# Reshaping a nanobody against a DUF3263 protein

The starting design was a 121-residue nanobody that sat against helices and an adjoining loop of its target, a DUF3263 domain-containing protein from Actinomycetes.

Target sequence: MALSQLDLAVLAVERRTFRRRGEKEQAVRDELDLSATRYYQRLNALLDDPEALAADPVLVGRLRRLRDERTAGRDLDVGPAPRGQRDDRQDPPG

Starting nanobody: EVQLVESGGGLVQAGGSLRLSCAASGRTSNIVAMGWFRQAPGKERTFVARILWGLAITYYADSVKGRFTISRDNAKNTVYLQMNSLKPEDTAIYYCAARGRGPKSNAYGYWGQGTQVTVSS

This is the structural model for those sequences.
Amino acid sequence: MALSQLDLAVLAVERRTFRRRGEKEQAVRDELDLSATRYYQRLNALLDDPEALAADPVLVGRLRRLRDERTAGRDLDVGPAPRGQRDDRQDPPG
Amino acid sequence: EVQLVESGGGLVQAGGSLRLSCAASGRTSNIVAMGWFRQAPGKERTFVARILWGLAITYYADSVKGRFTISRDNAKNTVYLQMNSLKPEDTAIYYCAARGRGPKSNAYGYWGQGTQVTVSS
């Protein structure tokens, strides 16, 4: 099965360089309308999809290795979303 | 300033269909996403569906996947929610909402007045 448009957009974000952690999460909010929590949940599921590996073997292979080699550290900001962001369930303002 | 105007609500029997519309006007250049939330009596407002303003990527609540379709008018600032196979639990006030870019816009900040959808058994 081909990757969804959102899957392709997630891979495109992962190809970009961000200097600060807040910059990536803001771009994800502004471009994909996802919380950091939902984004990283989606990314983690995508890394296990054989279609993602086929679409970008260098990127997905690298991200898989970083995930596999690290148990706690996030110095490359590729792990699950920290608890500092709300998920994409939105309550309207009052 | 963005104004959102919903239409298309009403009373329908279970299994039926309705199509909601939401037209955005005003300063729409900062909109990231538009979509639909709903609120049943006595309950919190919940997400239904949304579509990205720039990309045609859509998101749906699990309870409506396969039954509801969100789309955009390709020439207008209008989104539609096609609701098929309606169930009594879909009864709610449906609100159109929009979210703008930037860190102070983490929540949906623009809202319509809401339109009632009632699904009778």

Target D33 lay at the centre of the interface. The nanobody's R50 and R99 formed salt bridges with it, Y108 hydrogen-bonded to it and A33 rested against it. On one side, CDR2 residues L52, I57 and Y59 covered target L6, L32 and L34. On the other, the CDR3 backbone hydrogen-bonded to target R29 and D30.

All structures and changes in binding were computed, not measured. Each mutant was made from, and compared with, the best design so far, called the parent. Numbering is sequential along each chain.

## 1. I57V and Y59F

The I57V and Y59F mutant was predicted to bind worse and was dropped. In the parent, I57 lay against target Q5 and L6, and Y59 hydrogen-bonded to the backbone of target L32. The mutant could not be placed reliably, but losing a carbon and a hydroxyl may have weakened both contacts.

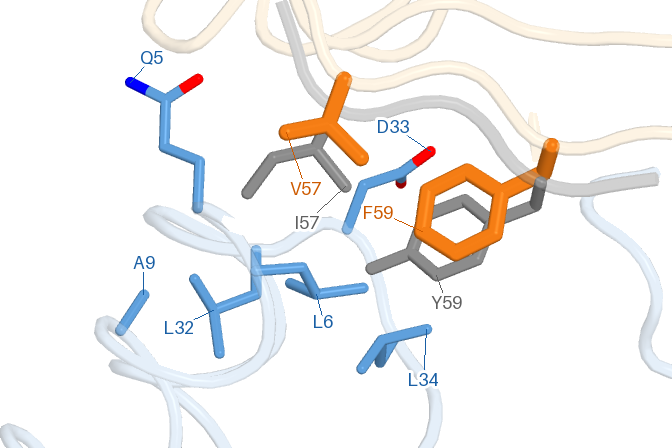
I57V and Y59F near target Q5, L6, L32 and L34, with old side chains gray, new ones orange and target residues blue. The close-ups each come from a single predicted structure, whose polar contacts are dashed; the text goes by what most predictions agree on, which may be fewer bonds.

## 2. L52V and L55N

Together, L52V and L55N gave a better predicted binder, which became the parent. V52 kept its contact with target L32 but no longer packed against D33. L55 had only grazed the target, whereas N55 hydrogen-bonded to the backbone of target E31 and, through its own backbone, to Q5. A polar residue may have suited this edge better than a largely unused leucine, though neither substitution was tested alone.

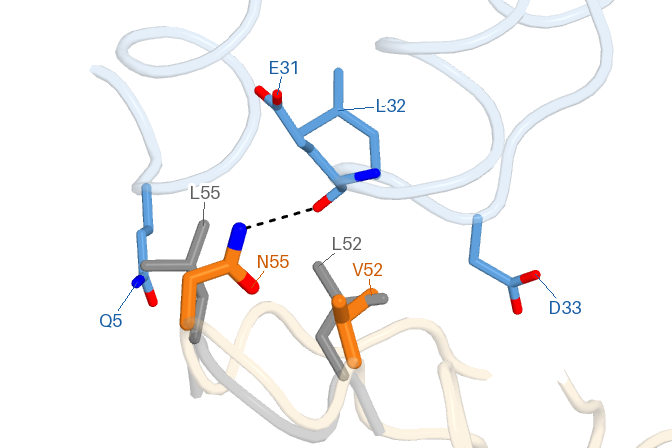
L52V and L55N beside target Q5, E31, L32 and D33.

## 3. R50Y and V52I

The predicted effect of R50Y with V52I was strongly negative. R50 had held target D33 by both side chain and backbone, while V52 touched target L32. No dependable pose emerged, but tyrosine cannot supply arginine's positive charge, making the lost salt bridge a likely cause.

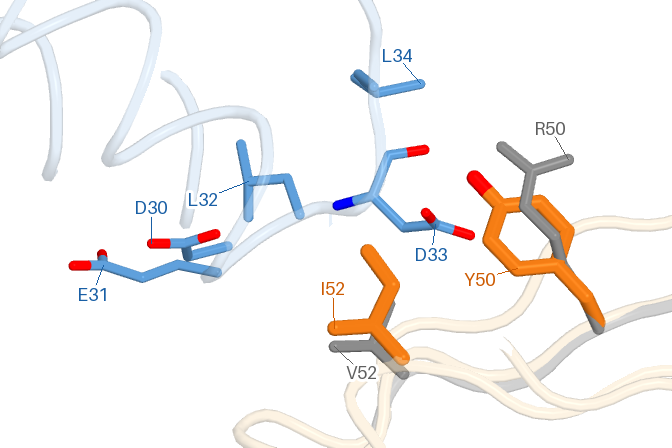
R50Y and V52I laid onto the parent's pose, near target L32 and D33.

## 4. R50P and Y108W

R50P and Y108W were predicted to be very harmful. Both replaced partners of target D33, and the resulting pose was uncertain. Proline lacks arginine's charge and can distort a strand, while tryptophan lacks tyrosine's hydroxyl, so either could have contributed.

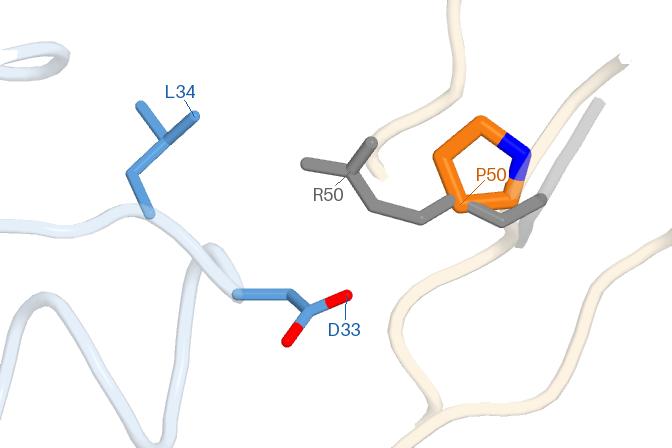
R50P laid onto the parent's pose, beside target D33 and L34.

## 5. R101K and N106V

With R101K and N106V, the nanobody was a far poorer predicted binder. R101 had formed a salt bridge with target D30, and the backbone of N106 had bonded to target R29. The new contacts could not be trusted. Since lysine kept the charge, a poor fit of the branched valine within CDR3 was one plausible explanation.

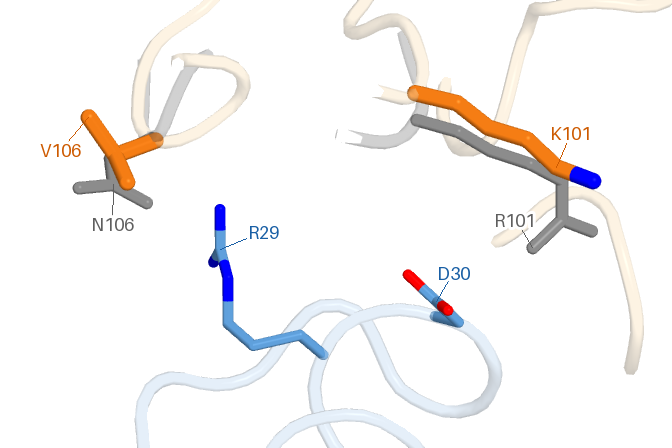
R101K and N106V on the parent's pose, with target R29 and D30.

## 6. R101Y and Y108E

The mutant carrying R101Y and Y108E was predicted to bind much worse, and it had no convincing pose. It gave up the charge that paired with target D30 and put an acid where Y108 had bonded to target D33. Both changes probably made CDR3 a poorer match for this acidic patch.

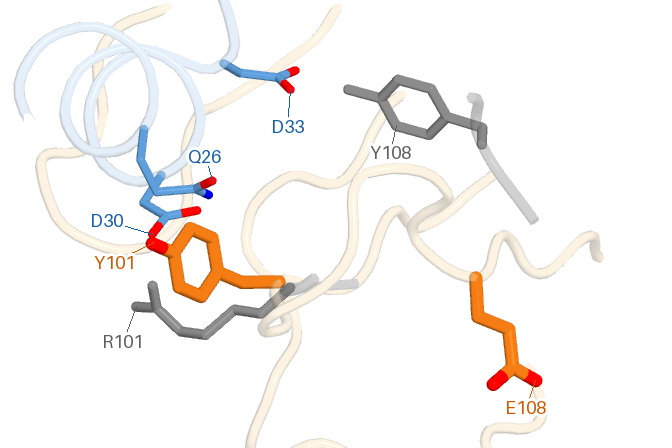
R101Y and Y108E on the parent's pose, with target Q26, D30 and D33.

## 7. V32A and I57L

V32A with I57L had a negative predicted effect, so mutant 2 remained the parent. L57 added target L32 to its contacts with Q5 and L6. However, A32 hardly reached target D30, where valine had packed, and the binder's N55 lost its bond to target Q5. Those losses may have outweighed the extra packing.

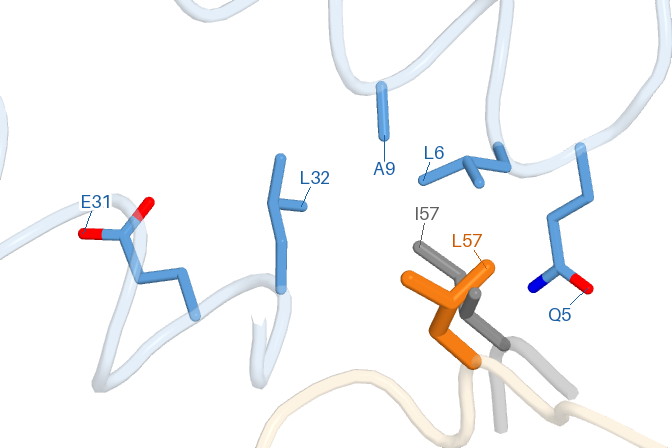
I57L among target Q5, L6 and L32.

## 8. P103S and N106L

P103S and N106L were predicted to be helpful, and both were carried forward. P103 had made no lasting contact, but in a shifted pose the backbone of S103 hydrogen-bonded to target Q26 and R29. Position 106 traded a backbone bond to target R29 for packing across R29, D33, L34 and S35. The backbone of the binder's G102 also bonded to target D30.

Replacing proline frees a backbone NH and relaxes a loop, while leucine offers a nonpolar surface. Either or both could have helped CDR3 settle against the target.

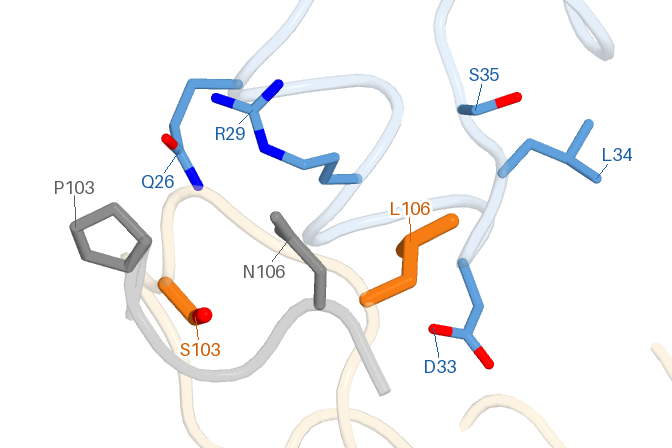
P103S and N106L with target Q26, R29, D33, L34 and S35.

## 9. A33T, W53L, A56G and I57L

Combining A33T, W53L, A56G and I57L produced a better predicted binder and a new parent. T33 kept alanine's packing against target D33 and added a hydrogen bond, while L57 extended its reach to target L32. Position 53 still had no stable contact, and position 56 only brushed target Q5.

The gain came even though the binder's Y108 lost its bond to target D33 and V52 lost its packing against target L32. Threonine's hydroxyl was a plausible contributor, being a natural partner for a carboxylate, but its effect was not isolated.

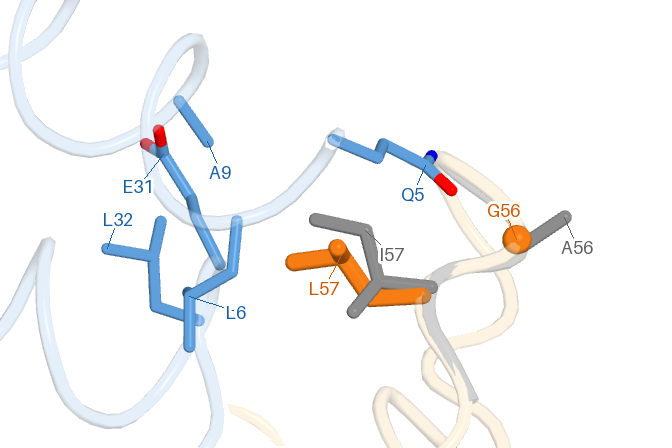
I57L and A56G near target Q5, L6 and L32, with the old binder laid onto the new pose.

## 10. G56A and S105K

After G56A and S105K, the nanobody was predicted to bind worse. Position 56 still skimmed target Q5, and K105 lost serine's faint contact with target R29. These contacts explained little, though glycine's flexibility may have mattered, or lysine may have been unwelcome near an arginine.

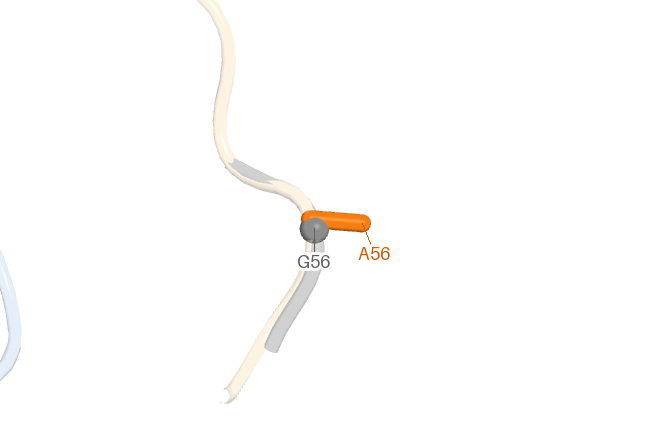
G56A, with no target residue close enough to draw.

## 11. R101K and S105T

R101K and S105T were predicted to be harmless, but brought no gain and were not kept. Before and after, position 101 only grazed target D30, and position 105 only grazed R29. This tolerance pointed to N106V as the trouble in mutant 5, although R101 had still held a salt bridge in that earlier parent.

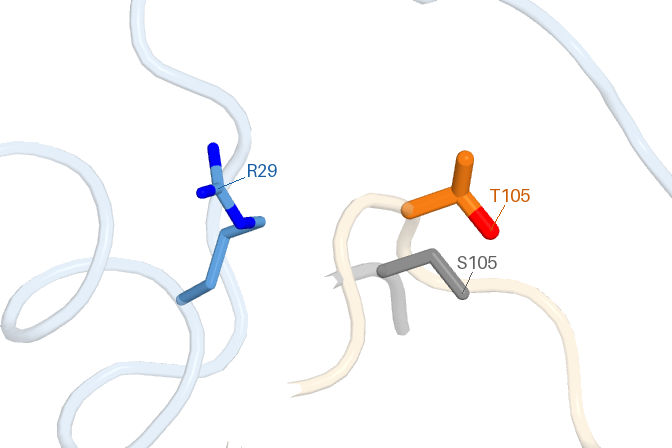
S105T beside target R29.

## 12. V32A and S103T

The predicted effect of V32A with S103T was neutral, and the parent stayed. V32 now scarcely met target D30, so alanine had little to lose. T103 retained the bonds to target Q26 and R29, as might be expected for contacts made through the backbone.

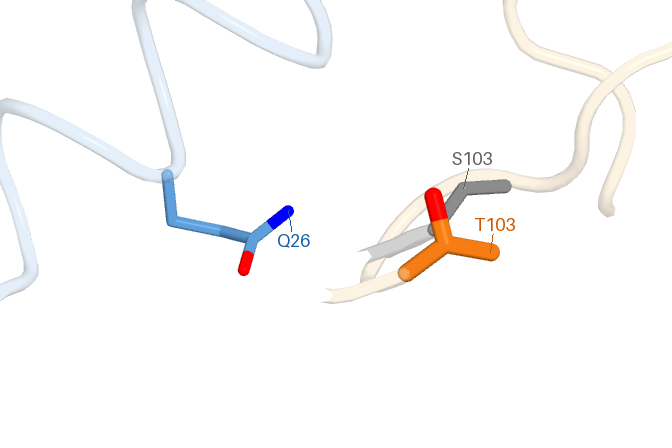
S103T beside target Q26.

## 13. V32A and L106G

V32A and L106G made a poorer predicted binder. Glycine kept only a faint contact with target R29, where leucine had spanned R29, D33, L34 and S35. The pose shifted, and the binder's T33 and S103 lost bonds to target D33 and R29, respectively. Because V32A had been tolerated in mutant 12, the missing leucine was the likelier cause.

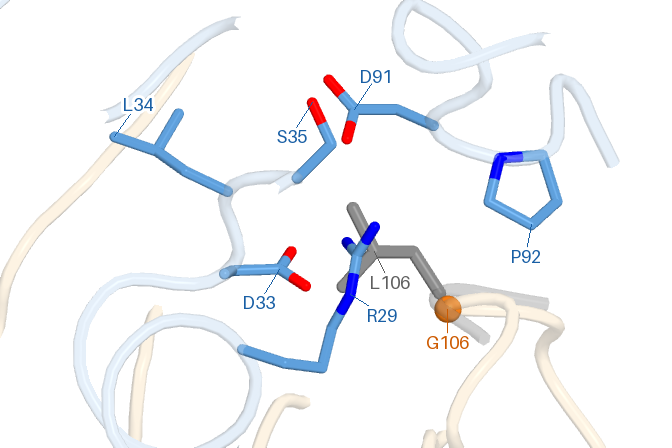
L106G facing target R29, D33, L34 and S35.

## 14. V32S and L106W

The V32S and L106W mutant was predicted to bind far worse. S32, like valine, hardly met target D30. W106 kept leucine's partners and also reached target D91 and P92, but the binder's R99 lost its bond to the backbone of target R29. The bulky ring may have disturbed its neighbours despite touching more of the target, though serine could also have contributed.

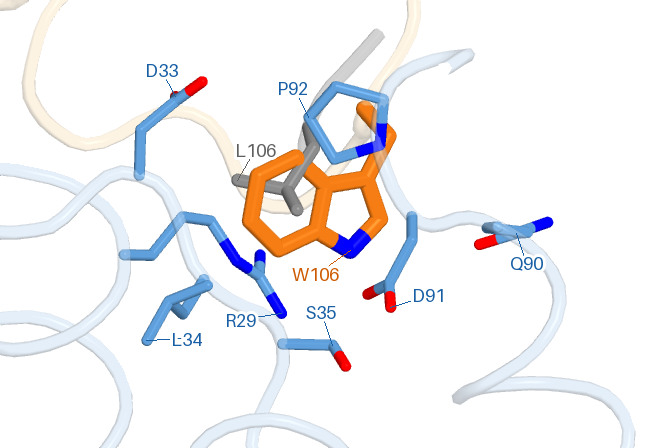
L106W with target R29, D33, L34, S35, D91 and P92.

## 15. T33R and R50W

For T33R with R50W, the predicted effect was sharply negative. Both original residues had hydrogen-bonded to target D33, and R50 also supplied a salt bridge. No reliable pose was found. The two large replacements may have crowded the site, and an arginine at binder position 33 did not rescue the loss at 50.

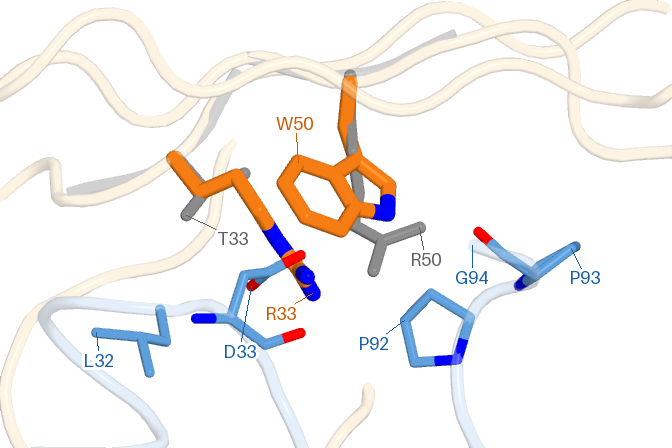
T33R and R50W on the parent's pose, near target L32 and D33.

## 16. R101K, G102K, S105D and L106G

R101K, G102K, S105D and L106G were together predicted to be very harmful. K102 kept the backbone bond to target D30 and added packing against Q26, while positions 101 and 105 stayed peripheral. As in mutant 13, leucine's packing vanished, the pose moved and the binder's T33 lost its hydrogen bond. This time S103 let go of both target Q26 and R29, suggesting that the other substitutions compounded the loss of leucine.

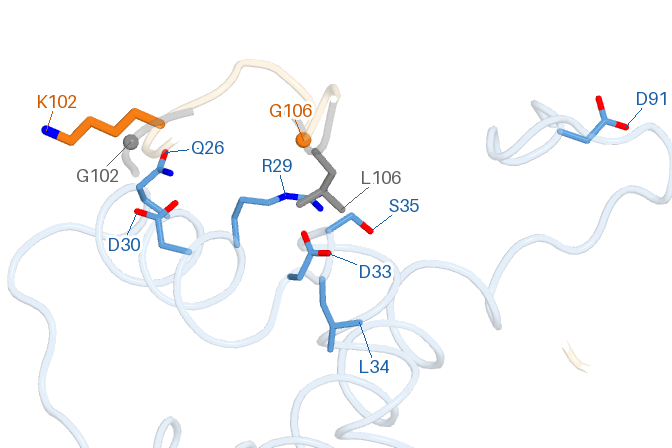
G102K and L106G with target Q26, R29, D30 and D33.

## 17. N55R, L57I, Y59H and R101F

N55R, L57I, Y59H and R101F yielded a much poorer predicted binder, which could not be placed with confidence. R101 had been marginal, but the CDR2 residues had covered target Q5, L6, L32 and L34 and bonded to the backbone of E31 and L32. Changing them together probably disrupted that side of the interface.

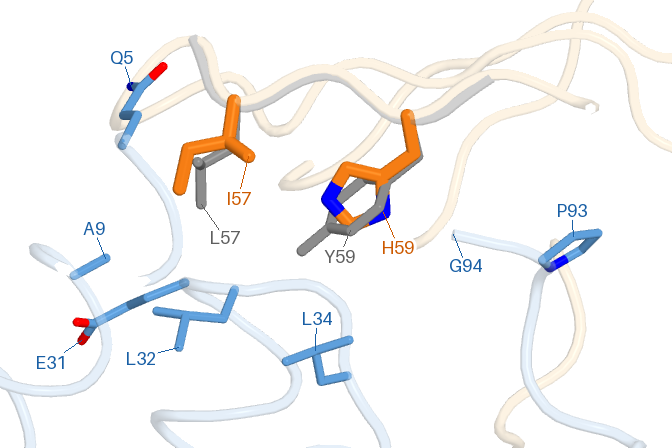
L57I and Y59H on the parent's pose, near target Q5, L32 and L34.

## The final design

Mutant 9 was the best design overall, carrying A33T, L52V, W53L, L55N, A56G, I57L, P103S and N106L. It was predicted to bind far better than the start, with moderate confidence in its modelled interface.

Final nanobody: EVQLVESGGGLVQAGGSLRLSCAASGRTSNIVTMGWFRQAPGKERTFVARIVLGNGLTYYADSVKGRFTISRDNAKNTVYLQMNSLKPEDTAIYYCAARGRGSKSLAYGYWGQGTQVTVSS

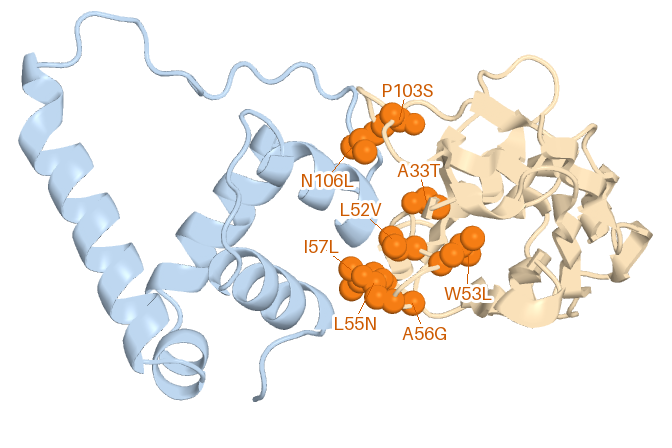
The final complex, with the target pale blue, the binder pale orange and side chains that differ from the start as orange spheres.

## What this target wants

The predictions favored surrounding target D33 with positive charge and hydrogen-bond donors: arginines at binder positions 50 and 99, and threonine at 33. Over the target's L6, L32 and L34, they favored an aliphatic residue at binder position 57 and tyrosine at 59, with a polar asparagine at 55 reaching the target backbone.

In CDR3, the favored arrangement let the backbone at 102 and 103 bond to target Q26, R29 and D30, with serine or threonine serving at 103. Leucine suited position 106, where mutants with glycine, valine or tryptophan all fared worse.

The predictions argued against replacing the binder's R50, bringing an acid close to target D33, or adding bulk merely to touch more surface. Since the substitutions always came in groups, these preferences for individual positions remain inferences.